# Interface edits in an antibody Fv modelled against a Bacillus DUF960 protein

Target, a DUF960 domain-containing protein from Bacillus: MANELNISGVSPILLQHIKKWRLYRETDRDAIYTIELAAVYHSRTIVVLFKDVSAVTIRDMETLSDLSDGLLHIEMQPQGMYLVEEWEEQTFRFYCRQYEVTEVE

Starting Fv: VH: QVQLVQSGAEVKKPGASVKVSCKASGYTFTDYRMHWVRQAPGQGLEWMGYIYPGSGSTKYNEKFKGKATMTSDTSASTAYMELSSLRSDDTAVYYCARRPDYSLAMAYWGQGTTVTVSS VL: DIVMTQSPSTLSASVGDRVTITCKASQSVYNFLAWYQQKPGKAPKLLISDATSLASGVPSRFSGSGSGTEFTLTISSLQPDDFATYFCQQSVGLPSTFGQGTKLEIK

The two are predicted to dock like this:
Amino acid sequence: MANELNISGVSPILLQHIKKWRLYRETDRDAIYTIELAAVYHSRTIVVLFKDVSAVTIRDMETLSDLSDGLLHIEMQPQGMYLVEEWEEQTFRFYCRQYEVTEVE
Amino acid sequence: QVQLVQSGAEVKKPGASVKVSCKASGYTFTDYRMHWVRQAPGQGLEWMGYIYPGSGSTKYNEKFKGKATMTSDTSASTAYMELSSLRSDDTAVYYCARRPDYSLAMAYWGQGTTVTVSS
Amino acid sequence: DIVMTQSPSTLSASVGDRVTITCKASQSVYNFLAWYQQKPGKAPKLLISDATSLASGVPSRFSGSGSGTEFTLTISSLQPDDFATYFCQQSVGLPSTFGQGTKLEIK
């Protein structure tokens, strides 16, 4: 259900109308961070939760806060983590252990 | 219906500046990037950069940094591009353009503004 | 920067001909490739987005194909209205770049 849309692979996907990009901790008891990304993909509103993120690089906060469209690339790496990157402007880059996609309508 | 209407043709001398406008209608101006594309006489199209009117954020093709300055007036739904220190090789048609909701292609174009720089 | 190279630079053809125009990218642009038509004194008009998707109102004699580094625009039966210059554009990365153009002359 949550992964009905396959968004990982060799090719990036186009996200539009990016509405949310949030980095947060689910609890204060550990240093496990989540990134939430809300956008339109193929005319569908989706939310992607990237779980257990690490090595977060943001080009700069102005570029991130103004991100409206993006080419999102998600690809499994040999060590068992996903590498997540924005390719058009290199707005962000991070690793995550897993991700979930939820369609919101 | 999305419309982009640009200011009229300009004739300038070398060393002057020019400010081209692009008035948008038919959509929420602050939700979309406005791109600028130039076309020198008899030549192809060159992407110059964009402004995101929602924040005023800009991105420039490195070729045009220092030459072009992109701004917007959200109350007037109008994007601007100013060209400074004009030279004869700045003679071109300048277009504003916007992406559609389904692609990174430019589906909406202004009619173009001819800027002529001559002695 | 990603270099987009079109061929041919000029193409002469007769009404009714099948015409192909090619665009090569210096590195993969996946399917993020658009085709435009431009007539003298007019703004470019989007024909094809995402390599193969026909834009609204564009006649079905236009089609696009390819992915990665090689792309084709095909006009299946050339009409007098198709006299124009055609450009490809990649949008996978900034700066977005265009091919140098193909001038289609009908004769």

Binder residues are marked HC (heavy chain) or LC (light chain) and numbered sequentially along each chain. All structures and binding outcomes here are computed, not measured.

The site consists mostly of loops. Target Val10, Pro12, Leu14, Leu71 and Trp87 offer nonpolar surface, largely to the light chain. Target Asp66, Asp69, Glu88 and Glu89 supply negative charge, while Gln16, His17 and Ser68 add hydrogen-bonding groups.

## CDR-L3 beside target Trp87

Round 1 introduces LC p.Gly93Arg in CDR-L3, where the glycine only grazes target Glu88. The variant is predicted to engage the target more strongly than the starting design. The arginine lies against target Trp87 and hydrogen-bonds to its backbone, although HC Tyr52, Ser55 and Ser57 lose interactions with target Asp66. A side chain here probably reaches surface that glycine leaves uncovered. This variant becomes the current lead.

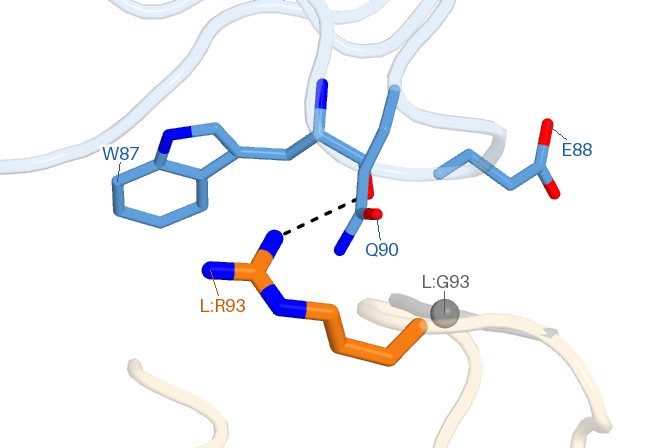
LC p.Gly93Arg is shown with the old residue in gray, the new one in orange, and target Trp87, Glu88 and Gln90 in blue. The close-ups each come from a single predicted structure, whose polar contacts are dashed; the description keeps to bonds found in a majority of the models.

Round 2 makes LC p.Val92Ile at the adjacent position, which rests on target Leu71 and Trp87. Once the edit is introduced, the modelled interaction persists essentially unaltered. Isoleucine touches the same residues, so its extra carbon seems to fit without adding much. The current lead keeps valine.

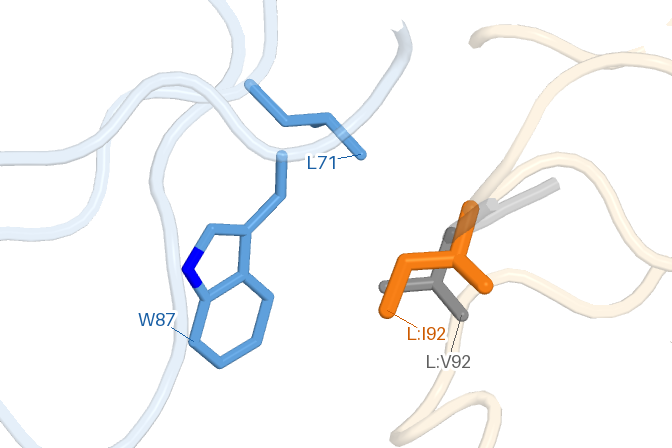
LC p.Val92Ile is shown beside target Leu71 and Trp87.

## The acidic loops and the nonpolar patch

Round 3 tests HC p.Arg33Tyr in CDR-H1. The arginine forms salt bridges with target Asp69, Glu88 and Glu89, and hydrogen-bonds to target Ser68 and the Asp69 backbone. Carrying tyrosine, the predicted complex appears far less stable than the current lead. No reliable binding geometry emerges, but a neutral ring plausibly cannot replace a positive charge among these carboxylates.

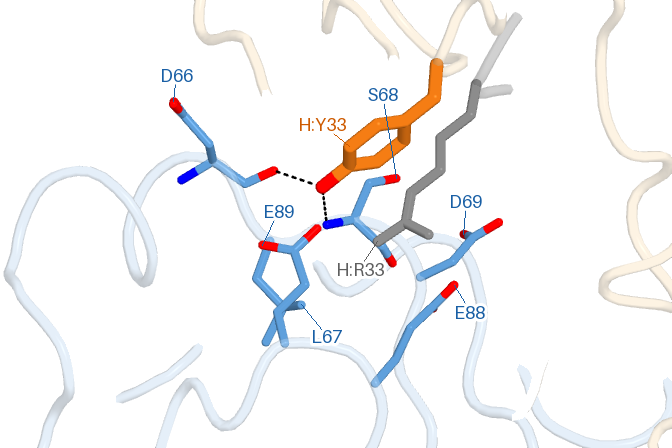
HC p.Arg33Tyr is shown with target Asp66, Ser68, Asp69, Glu88 and Glu89.

Round 4 combines LC p.Tyr30Leu and LC p.Phe32Tyr in CDR-L1. LC Tyr30 lies against target Trp87, and LC Phe32 against target Pro12 and Leu71. The variant is predicted to engage the target far less strongly than the current lead, and its placement is too uncertain to assign contacts. Losing an aromatic partner for target Trp87 could be responsible, as could pushing a hydroxyl toward nonpolar surface; the round does not separate them.

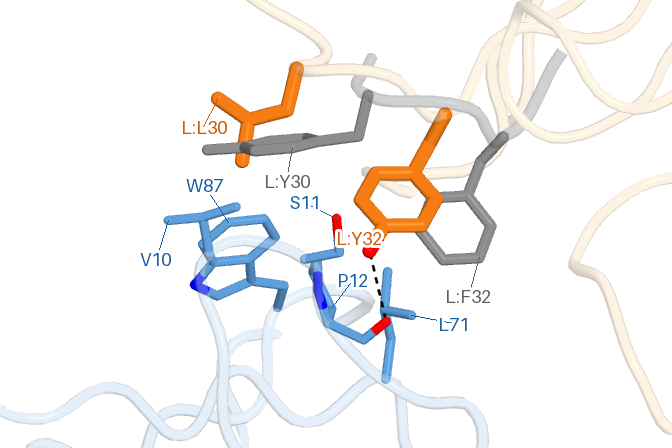
LC p.Tyr30Leu and LC p.Phe32Tyr are shown with target Val10, Ser11, Pro12, Leu71 and Trp87.

Round 5 applies HC p.Arg33Phe to the arginine that pairs with target Asp69, Glu88 and Glu89. With this edit, the computed interaction weakens sharply, and the Fv finds no dependable orientation. Phenylalanine fares as tyrosine does, which points to the lost charge or the rigid ring rather than the tyrosine hydroxyl.

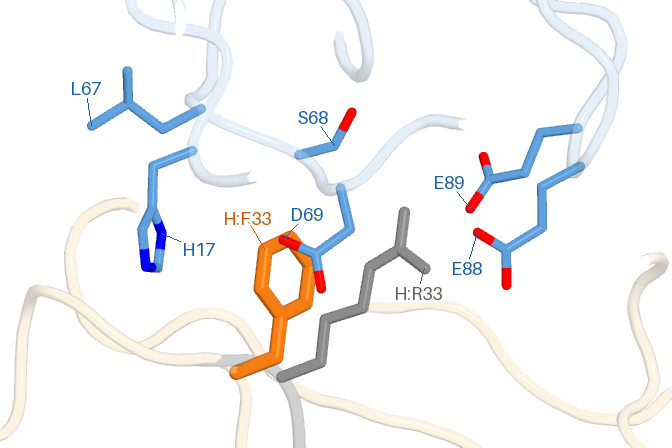
HC p.Arg33Phe is shown with target His17, Ser68, Asp69, Glu88 and Glu89.

Round 6 pairs LC p.Tyr30Asp with LC p.Val92Tyr. Both original residues touch target Trp87, and the valine also meets target Leu71. Carrying these edits, the modelled complex appears much less stable than the current lead, and its contacts cannot be trusted. A new carboxylate and a larger ring might each disturb the nonpolar patch.

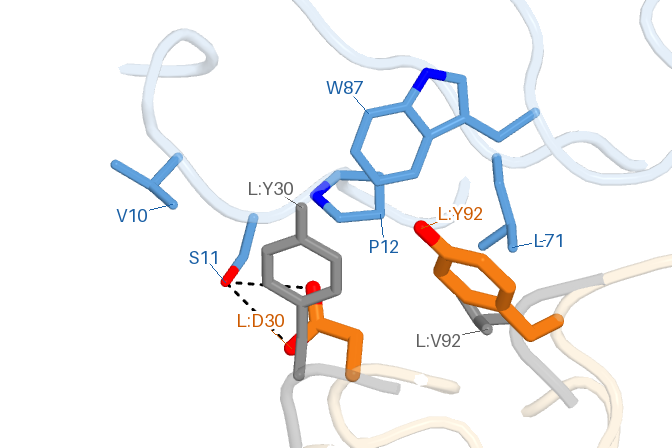
LC p.Tyr30Asp and LC p.Val92Tyr are shown with target Val10, Ser11, Pro12, Leu71 and Trp87.

Round 7 introduces LC p.Leu94Tyr in CDR-L3. The leucine lies along target Glu88 and Glu89 and shares a main-chain hydrogen bond with Glu88. This variant is expected to engage the target far less strongly than the current lead. It has no well-defined bound arrangement; one possibility is that the longer, rigid side chain keeps the backbones apart.

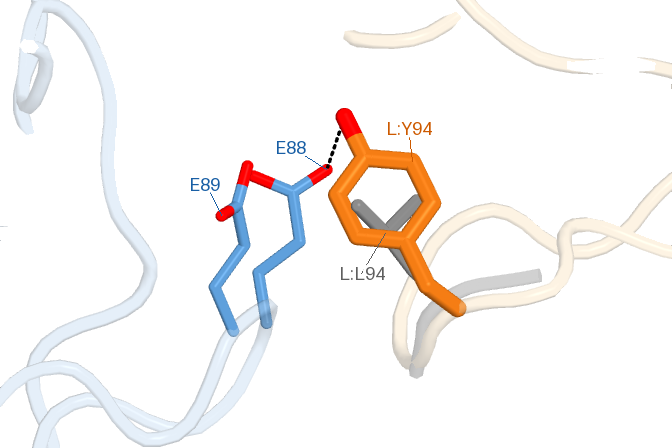
LC p.Leu94Tyr is shown beside target Glu88 and Glu89.

Round 8 makes LC p.Val92Tyr alone, replacing the valine against target Leu71 and Trp87. Once it is introduced, the predicted interaction weakens greatly, leaving no credible placement. Since isoleucine is tolerated, the space probably suits a branched aliphatic group but not a phenol ring. This edit could account for round 6 by itself, so the effect of LC p.Tyr30Asp remains unknown. The current lead still carries only LC p.Gly93Arg.

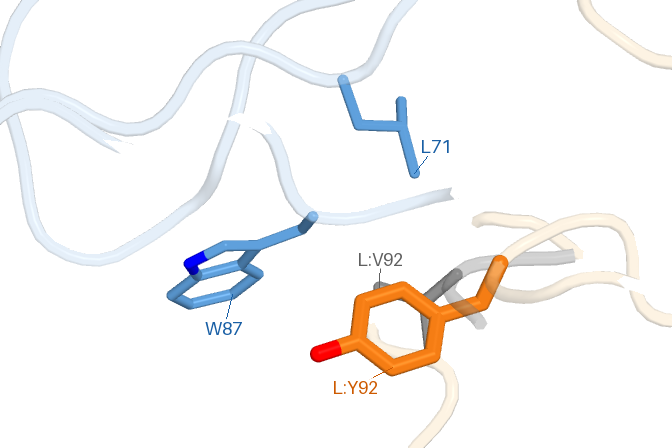
LC p.Val92Tyr is shown beside target Leu71 and Trp87.

## CDR-H2 and the light-chain contacts

Round 9 tests HC p.Tyr52Asn in CDR-H2, where the ring rests on target Ser68. Carrying asparagine, the computed complex appears about as stable as the current lead. The new residue contacts and hydrogen-bonds to target Asp66, and LC Tyr30 reaches target Val10. These gains may simply offset the lost ring contact, and the edit is not kept.

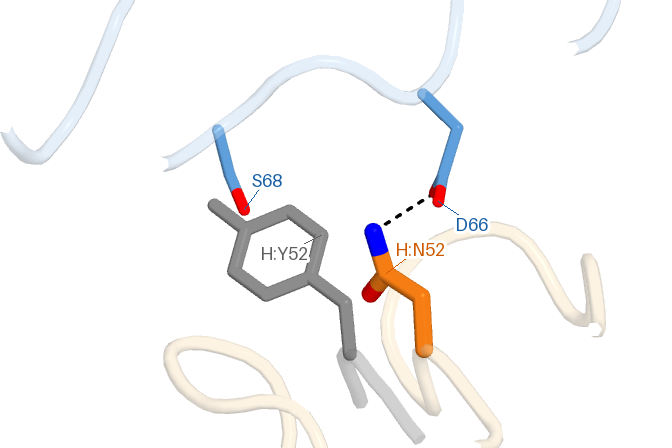
HC p.Tyr52Asn is shown with target Asp66 and Ser68.

Round 10 applies LC p.Phe32Val to the ring that covers target Pro12 and Leu71. The variant is predicted to engage the target more strongly than the current lead, and replaces it. Valine retains the Pro12 contact. Elsewhere, HC Asp101 meets and hydrogen-bonds to target Ser43, LC Arg93 reaches target Gln90, and HC Lys59 is no longer near the like charge of target Arg59. The smaller side chain may let the whole Fv settle more favorably.

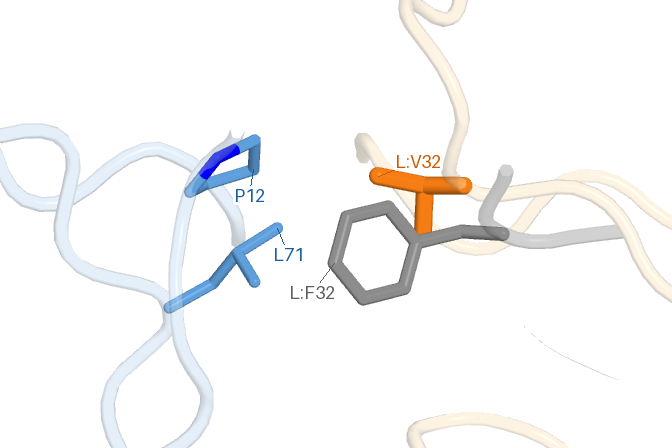
LC p.Phe32Val is shown with target Pro12 and Leu71.

Round 11 combines HC p.Ser57Asp, at a CDR-H2 serine touching target Asp66, with LC p.Leu94Asn, at the leucine along target Glu88 and Glu89. With both introduced, the modelled interaction weakens. HC Asp57 hydrogen-bonds to target Ser68, while LC Asn94 keeps the main-chain bond but trades its packing for a hydrogen bond to target Glu89. HC Tyr50 gains a bond to target Asp69, but HC Arg33 loses its hydrogen bonds to target Ser68 and Asp69, and HC Asp31 no longer rests on target His17. Either added negative charge near an acidic surface or lost leucine packing could be the cause. Neither edit is kept.

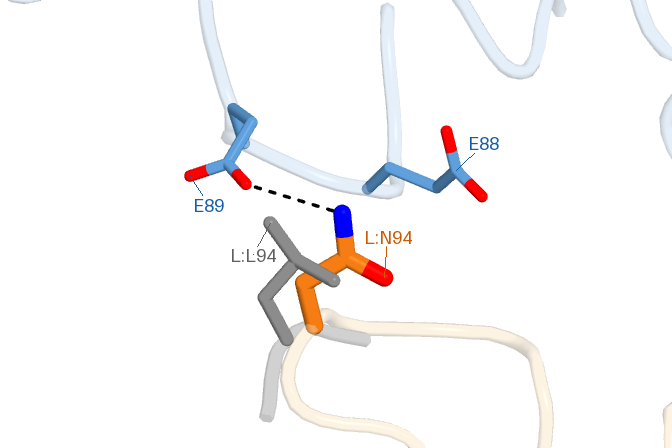
LC p.Leu94Asn is shown with target Glu88 and Glu89.

Round 12 makes HC p.Tyr50Phe in CDR-H2, where the tyrosine hydrogen-bonds to target Glu89. Carrying this edit, the predicted complex appears about as stable as the current lead. Phenylalanine makes only glancing contact with target Ser68, suggesting that the hydrogen bond contributes little. Tyrosine stays.

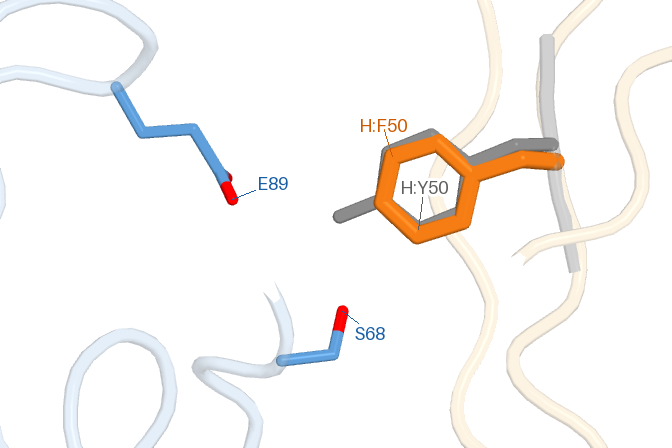
HC p.Tyr50Phe is shown with target Ser68 and Glu89.

Round 13 tests HC p.Tyr50His at the same partner of target Glu89. The variant is expected to engage the target less strongly than the current lead and is set aside. Histidine makes no consistent contact, and HC Asp101 loses target Ser43, although HC Ser57 gains a hydrogen bond to target Asp66. Given the phenylalanine result, a larger, less polar ring may help position the surrounding loops.

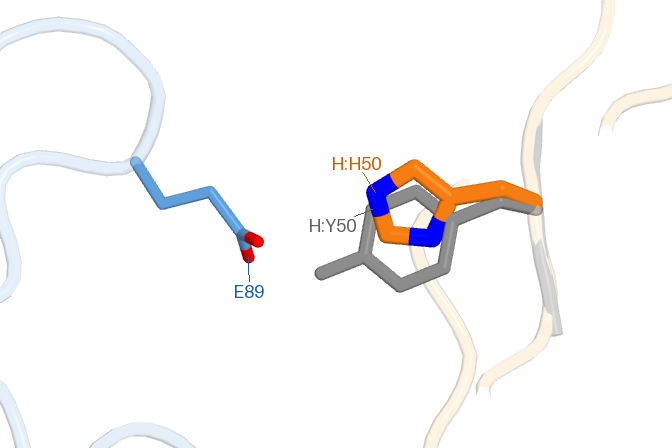
HC p.Tyr50His is shown near target Glu89, with the previous binder superimposed on the new pose.

## Contacts from CDR-H1, CDR-H3 and CDR-L3

Round 14 introduces HC p.Arg33Lys at the arginine facing target Ser68, Asp69, Glu88 and Glu89. With lysine in place, the computed interaction is about unchanged. Salt bridges to Asp69 and Glu89 remain, while the arginine's other contacts disappear. HC Ser55 and Ser57 gain hydrogen bonds to target Asp66 and HC Tyr50 settles against target Glu89, but HC Asp101 and LC Arg93 lose their bonds to target Ser43 and Trp87, respectively. Set beside the aromatic variants, this suggests that a flexible, positive side chain is the main requirement. The current lead keeps arginine.

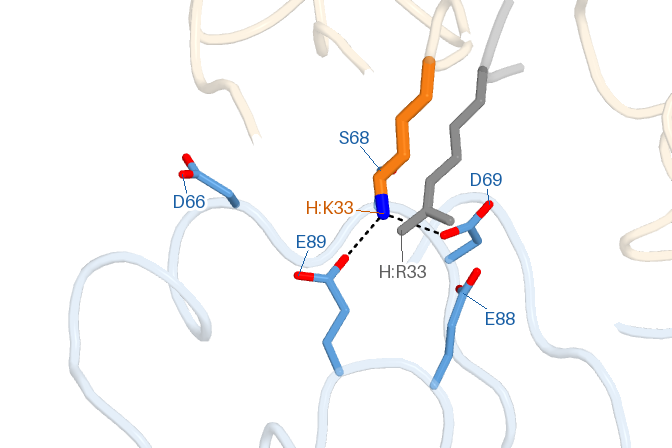
HC p.Arg33Lys is shown with target Asp66, Ser68, Asp69, Glu88 and Glu89.

Round 15 makes HC p.Pro100Thr in CDR-H3, where proline only brushes target Gln16. Carrying threonine, the modelled complex appears about as stable as the current lead. The contact stays marginal, while HC Tyr102 gains packing against target His42 and HC Asp101 loses it against target Ser43. This side chain probably matters little to the interface, and the edit is not carried forward.

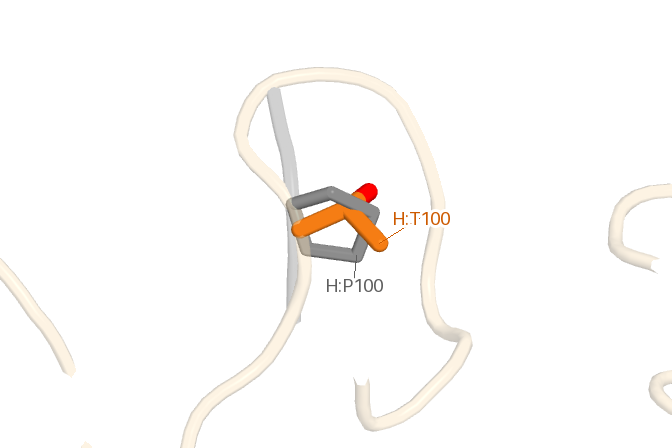
HC p.Pro100Thr is shown with no target residue near enough to draw.

Round 16 pairs HC p.Leu104Phe in CDR-H3 with LC p.Arg93Leu. HC Leu104 lies against target Leu14 and Leu71; LC Arg93 touches target Gln90 and hydrogen-bonds to the backbone of target Trp87. The variant is predicted to engage the target more strongly than the current lead, and both edits are kept. HC Phe104 only skims Leu14, and LC Leu93 retains the Gln90 contact without the hydrogen bond. These contacts do not explain the gain, and neither edit can be credited alone.

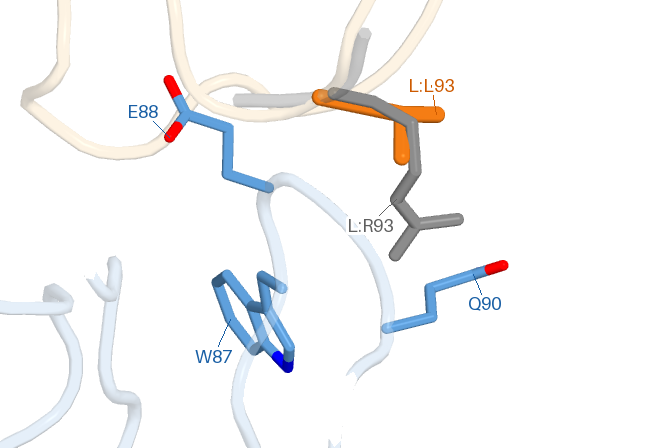
LC p.Arg93Leu is shown with target Trp87, Glu88 and Gln90.

## The whole interface

The best design overall comes from round 16: VH: QVQLVQSGAEVKKPGASVKVSCKASGYTFTDYRMHWVRQAPGQGLEWMGYIYPGSGSTKYNEKFKGKATMTSDTSASTAYMELSSLRSDDTAVYYCARRPDYSFAMAYWGQGTTVTVSS VL: DIVMTQSPSTLSASVGDRVTITCKASQSVYNVLAWYQQKPGKAPKLLISDATSLASGVPSRFSGSGSGTEFTLTISSLQPDDFATYFCQQSVLLPSTFGQGTKLEIK

It differs from the start by HC p.Leu104Phe, LC p.Phe32Val and LC p.Gly93Leu. Its predicted binding is far better than that of the starting Fv, with moderate confidence in the modelled interface.

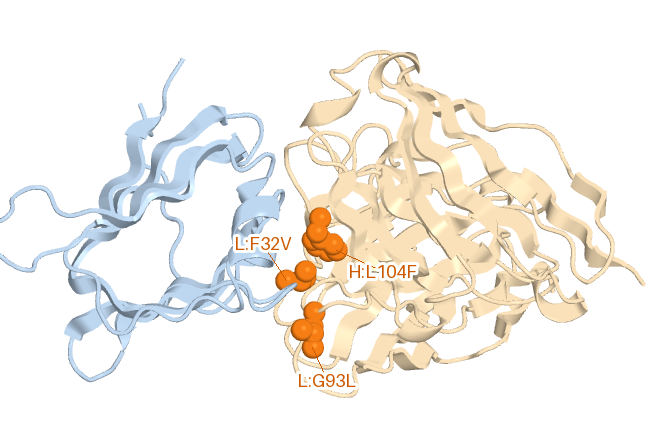
The final complex is shown with the target in pale blue, the binder in pale orange, and side chains that differ from the start as orange spheres.

The predictions favor positive charge against target Asp69, Glu88 and Glu89. HC position 33 takes arginine or lysine but neither aromatic residue tried. HC Arg99 and Lys59 also form salt bridges here, though no round varies them. Nearby, HC position 50 does better with tyrosine or phenylalanine than with histidine, while HC positions 52 and 100 tolerate asparagine and threonine, respectively.

On the light chain, the predictions favor aliphatic side chains of modest size: valine at 32 against target Pro12 and Leu71, valine or isoleucine at 92 against target Leu71 and Trp87, and leucine at 94 along target Glu88 and Glu89. LC position 93 does better with arginine than glycine, and better again with leucine when paired with HC Phe104. LC Tyr30 is prudent to retain, although it is never changed alone. The clearest things to avoid are tyrosine at LC position 92 or 94 and a neutral aromatic ring at HC position 33.